Side-chain swaps in a nanobody against a plasmid stabilization protein

The target is a bacterial plasmid stabilization system protein.

Target sequence: MKSIIIHEDAEAELWHAVDFYEDKVPGLGLDFEKSIRIALSSVQEAPKRWPKSKNGARRLLLDRFPFAIFYIEYTDFIWVIAFAHTSRKPFYWKKRIF

Starting nanobody: QVQLQESGGGLVQPGGSLRLSCAASGDLSNIRLKGWYRQSPGKQRELVATIVRGGNKLHVYSVKGRFTISRENAKNAWYLQMNSLKPEDTGVYYCHAEDDDEERSWGQGTQVTVSS

All structures and binding effects here are computed, and none has been measured at the bench.

The starting nanobody serves as the template, and its first mutant is L33F-style remodelling of side chains that face the target: L33->F + V52->I + N56->S. L33 rests on target Y74 and F77, V52 on target Y74 and W79, and N56 on target W79 while hydrogen-bonding to the target R96 backbone. Predicted affinity holds about level, so the template stays. Those contacts survive, I52 adds target F77, and nanobody R32 bonds to the target E73 backbone, apparently for no net benefit.

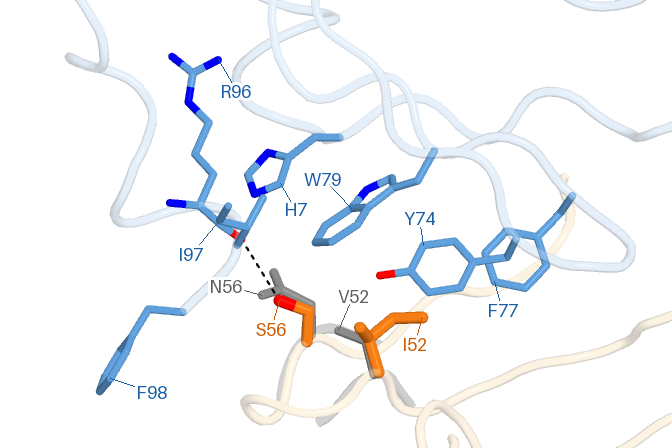
N56->S and V52->I near target Y74, F77, W79 and R96, with old side chains gray, new ones orange and target residues blue. The close-ups each come from a single predicted structure, whose polar contacts are dashed; some don't hold up in repeat predictions, and the text doesn't count them.

Next is H59->K + E98->L + R104->L. H59 in CDR2 grazes target I5, while in CDR3, E98 hydrogen-bonds to target T75 and R104 touches T75 and salt-bridges target D76. Predicted affinity falls steeply, and no reliable pose emerges. Leucine can supply neither polar link, which is a plausible cause.

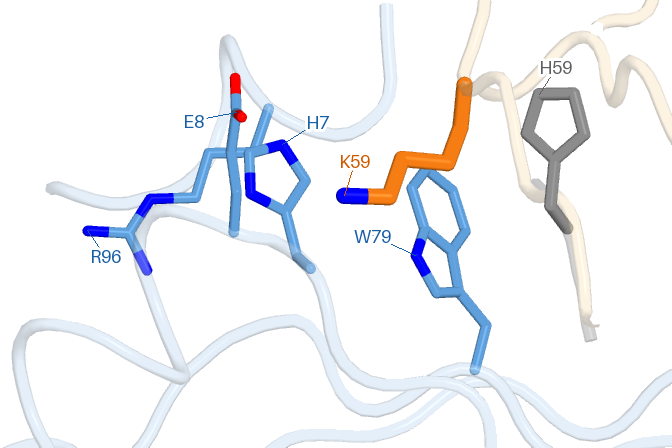
H59->K overlaid on the template's pose, near target H7, E8 and W79.

In R32->Y + T50->I + E98->Y, the outgoing residues contact target Y74, F77 and T75, respectively. The result is a large fall in predicted affinity, with no dependable placement of the nanobody. Crowding is possible, but no single swap can be blamed.

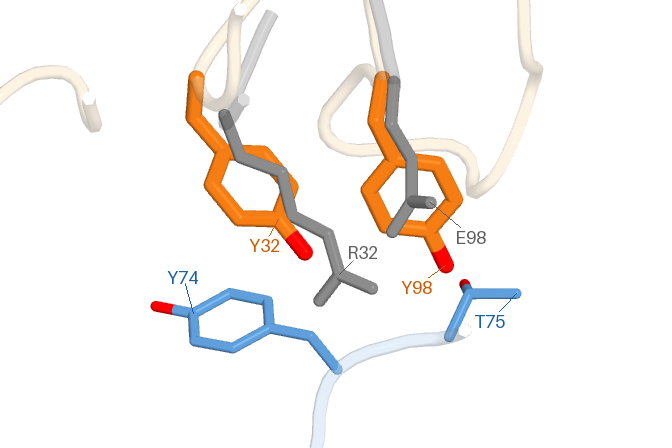
R32->Y and E98->Y overlaid on the template's pose, beside target Y74 and T75.

R32->S + R104->E replaces one arginine lying on target Y74 and another paired with target D76. Predicted affinity falls. S32 hardly reaches the tyrosine, and E104 puts a negative charge beside the aspartate. Lost packing and repulsion probably outweigh the hydrogen bonds gained elsewhere.

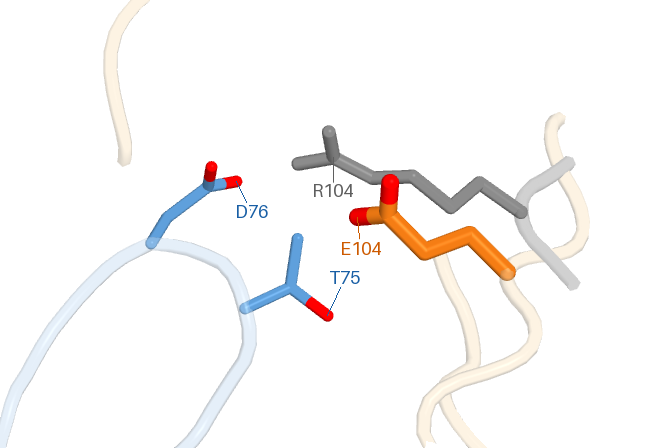
R104->E beside target T75 and D76.

L33->A + D100->I trims a CDR1 leucine touching target Y74 and F77 and changes a CDR3 aspartate with no lasting contact. Predicted affinity rises, and this becomes the template. A33 keeps only target Y74, and I100 finds no steady partner. However, nanobody V52 now reaches target F77, and nanobody R32 and R53 bond to the backbone of target E73 and N55, respectively. The loops may settle better, though neither swap is tested alone.

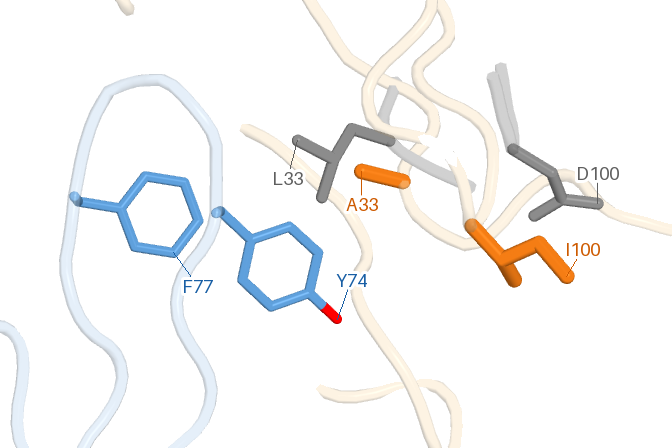
L33->A and D100->I, with target Y74 and F77.

T50->S removes a methyl group from a CDR2 residue seated against target F77. Predicted affinity falls. Serine only skims the ring, suggesting that the methyl provides useful nonpolar packing.

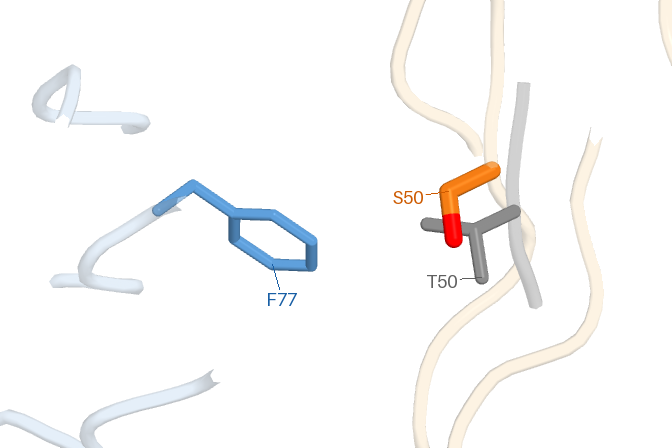
T50->S beside target F77.

R32->N + R53->K + N56->D alters three well-connected residues. R32 engages target E73 and Y74, R53 target N55, I72, Y74 and I97, and N56 target H7, W79 and R96. Predicted affinity falls sharply. N32 keeps target Y74 but loses E73, K53 lies on target I97 and F98, and D56 leaves target W79 for I5, H7 and E8. Placing aspartate near that glutamate may hurt, as may nanobody L47 losing target F77.

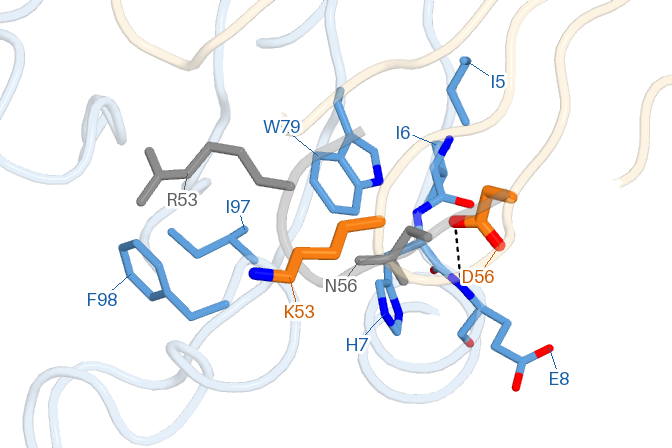
R53->K and N56->D among target H7, E8, W79, I97 and F98.

With G54->Q + E102->Y, the old glycine shares a backbone hydrogen bond with target I97, and the old glutamate salt-bridges target K48 while lying near target E73. There is a large fall in predicted affinity. Q54 makes new contacts along target K95 to F98, but Y102 merely brushes the surface and nanobody R53 loses several interactions. Those losses, including the salt bridge, probably exceed the gains.

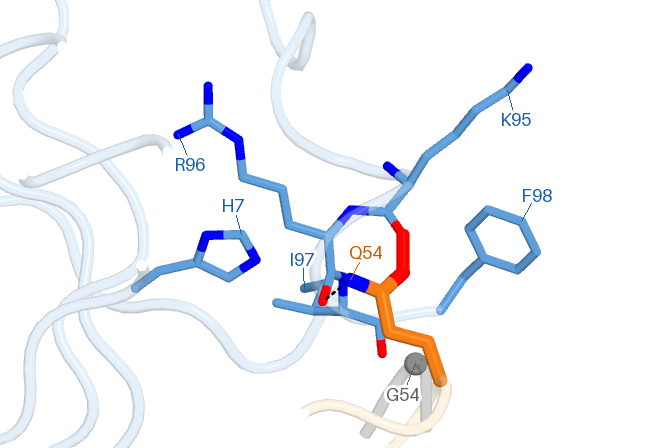
G54->Q beside target K95, R96, I97 and F98.

N56->R + L58->F enlarges two CDR2 residues, the first touching target H7, W79 and R96, the second nestled among target I5, F77 and W79. Predicted affinity falls a long way, and the pose is too uncertain to read. This patch may lack room for the extra bulk.

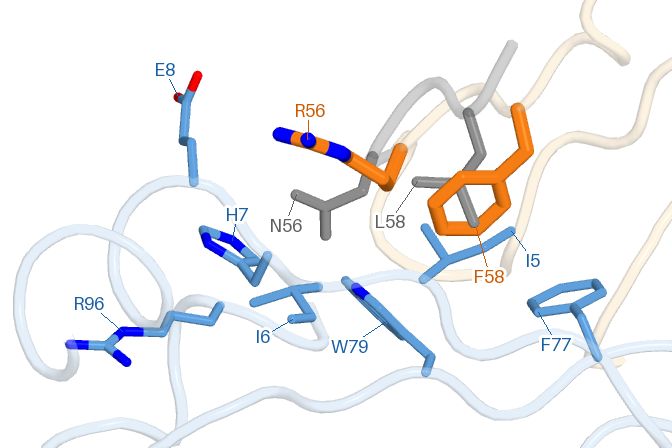
N56->R and L58->F near target I5, H7, F77 and W79.

R53->P + E102->D replaces the arginine spanning target N55, I72, Y74 and I97 and shortens the acid paired with target K48. Predicted affinity falls. P53 touches only target F98, D102 makes no salt bridge, and nanobody G54 loses its bond to target I97. Proline may distort the loop, and aspartate may be too short to reach the lysine.

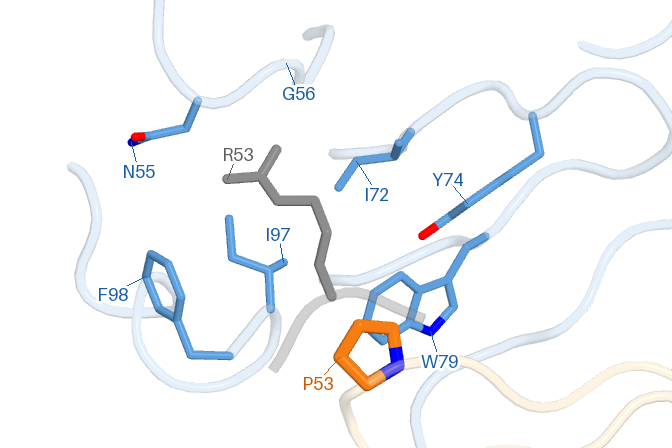
R53->P among target N55, I72, Y74, I97 and F98.

In R32->G + G54->S + L58->E, R32 starts on target E73 and Y74, G54 on target I97, and L58 on target I5, F77 and W79. Predicted affinity falls heavily, and the nanobody shifts. G32 scarcely meets target Y74, S54 lies on target H7, and E58 retains only target I5. A charged side chain is probably a poor substitute for leucine against aromatic rings.

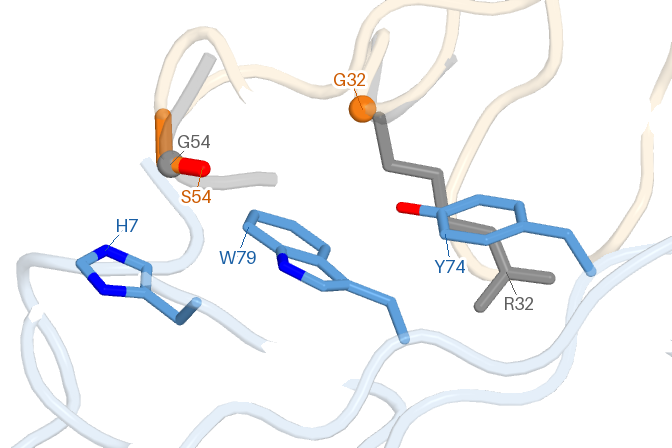
G54->S and R32->G near target H7, Y74 and W79, with the template overlaid on the mutant's pose.

A33->Y puts a ring where alanine touches only target Y74. Predicted affinity rises, making this the new template. Y33 contacts both target Y74 and F77. The added aromatic packing likely explains the gain, which comes even though nanobody R53 loses most of its hold on the target.

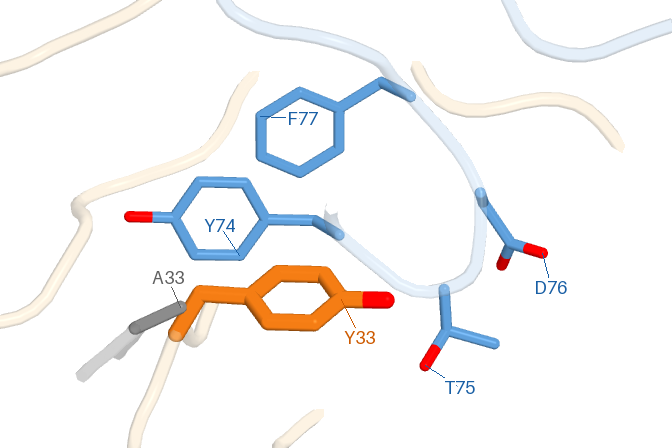
A33->Y beside target Y74, T75, D76 and F77.

Y33->A + R53->K + R104->K takes that ring off target Y74 and F77 and swaps two arginines, R53 grazing target I97 and R104 paired with target D76. Predicted affinity falls markedly. K104 keeps the salt bridge and K53 engages target Y74 and I97, but A33 loses target F77. Undoing the previous gain probably contributes, while the contacts leave the size of the fall unexplained.

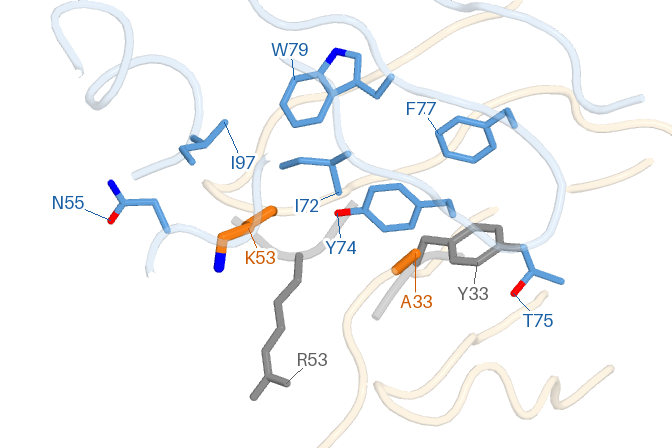
R53->K and Y33->A near target Y74, F77 and I97.

Y33->K + R104->T changes the ring on target Y74 and F77 along with the partner of target D76. Predicted affinity falls far below the template's, with no trustworthy pose. Lysine presumably suits the aromatic patch poorly, and threonine cannot form a salt bridge.

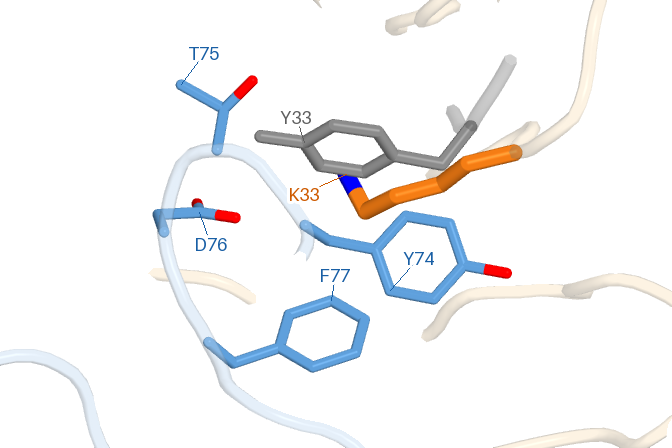
Y33->K near target Y74 and F77.

In K34->L + R53->K + E98->Q, K34 has no steady target contact, R53 grazes target I97, and E98 hydrogen-bonds to target T75. Predicted affinity rises, and all three swaps enter the template. Their contacts stay the same, but nanobody K64 gains a salt bridge to target E11. Glutamine keeps the hydrogen bond without a charge, and replacing K34 might help the loop settle, but the credit cannot be divided.

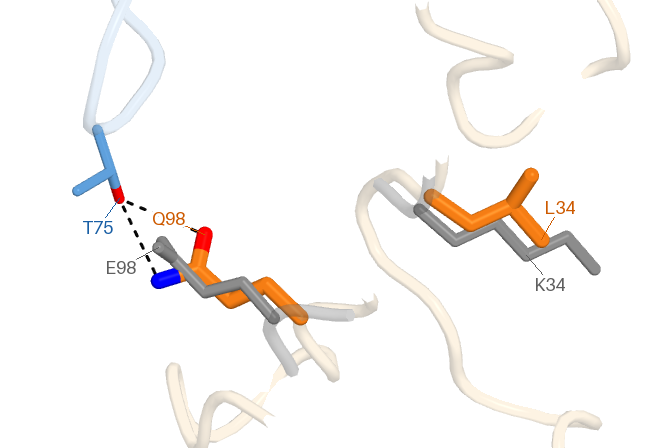
E98->Q and K34->L, with target T75.

Y33->F removes just the hydroxyl from the ring against target Y74 and F77. Predicted affinity falls steeply. F33 touches the same two residues, so the hydroxyl appears to matter for a reason the contacts do not reveal.

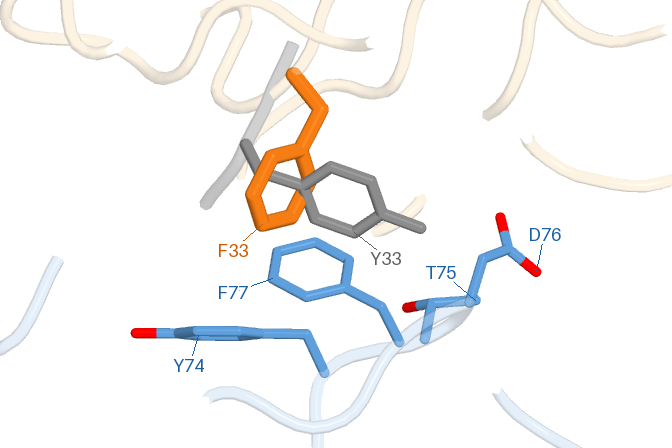
Y33->F beside target Y74, T75, D76 and F77.

R32->Y + Y33->F + V52->P changes three residues around target Y74 that between them also contact target E73, F77 and W79. Predicted affinity falls greatly, and the nanobody docks differently. Y32 moves to target W79, I97 and F98, F33 adds target W79, and P52 meets only target I5. Y33->F is costly by itself, and proline may also reshape CDR2.

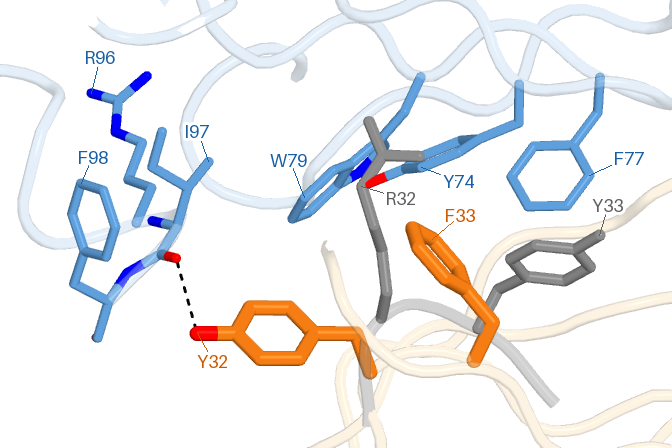
R32->Y and Y33->F near target Y74, F77, W79 and I97, with the template overlaid on the mutant's pose.

The best design is therefore the template carrying L33->Y + K34->L + R53->K + E98->Q + D100->I. Its predicted affinity is far above the starting nanobody's, and its interface is modelled with confidence.

Final sequence: QVQLQESGGGLVQPGGSLRLSCAASGDLSNIRYLGWYRQSPGKQRELVATIVKGGNKLHVYSVKGRFTISRENAKNAWYLQMNSLKPEDTGVYYCHAQDIDEERSWGQGTQVTVSS

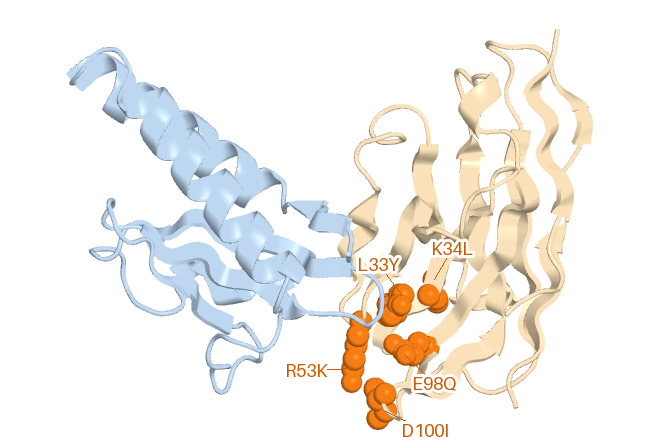
The whole final complex, with the target pale blue, the nanobody pale orange and side chains that differ from the start as orange spheres.

The predictions favor a binder that covers target Y74, F77 and W79 with tyrosine at position 33 and the medium-sized side chains of L47, T50, V52 and L58. Around that core they favor polar partners: nanobody R32 for the target E73 backbone, N56 for the target R96 backbone, Q98 for target T75, Y37 and R104 for target D76, and K64 for target E11.

The clearest swaps to avoid, because each is tested alone, are Y33->F and T50->S. Combined mutants also argue against acids near target D76 or E8, charge or extra bulk at nanobody position 58, proline in CDR2, and replacing nanobody R32 or G54. A new contact alone is no guarantee of higher predicted affinity, so check what the neighboring residues lose in exchange.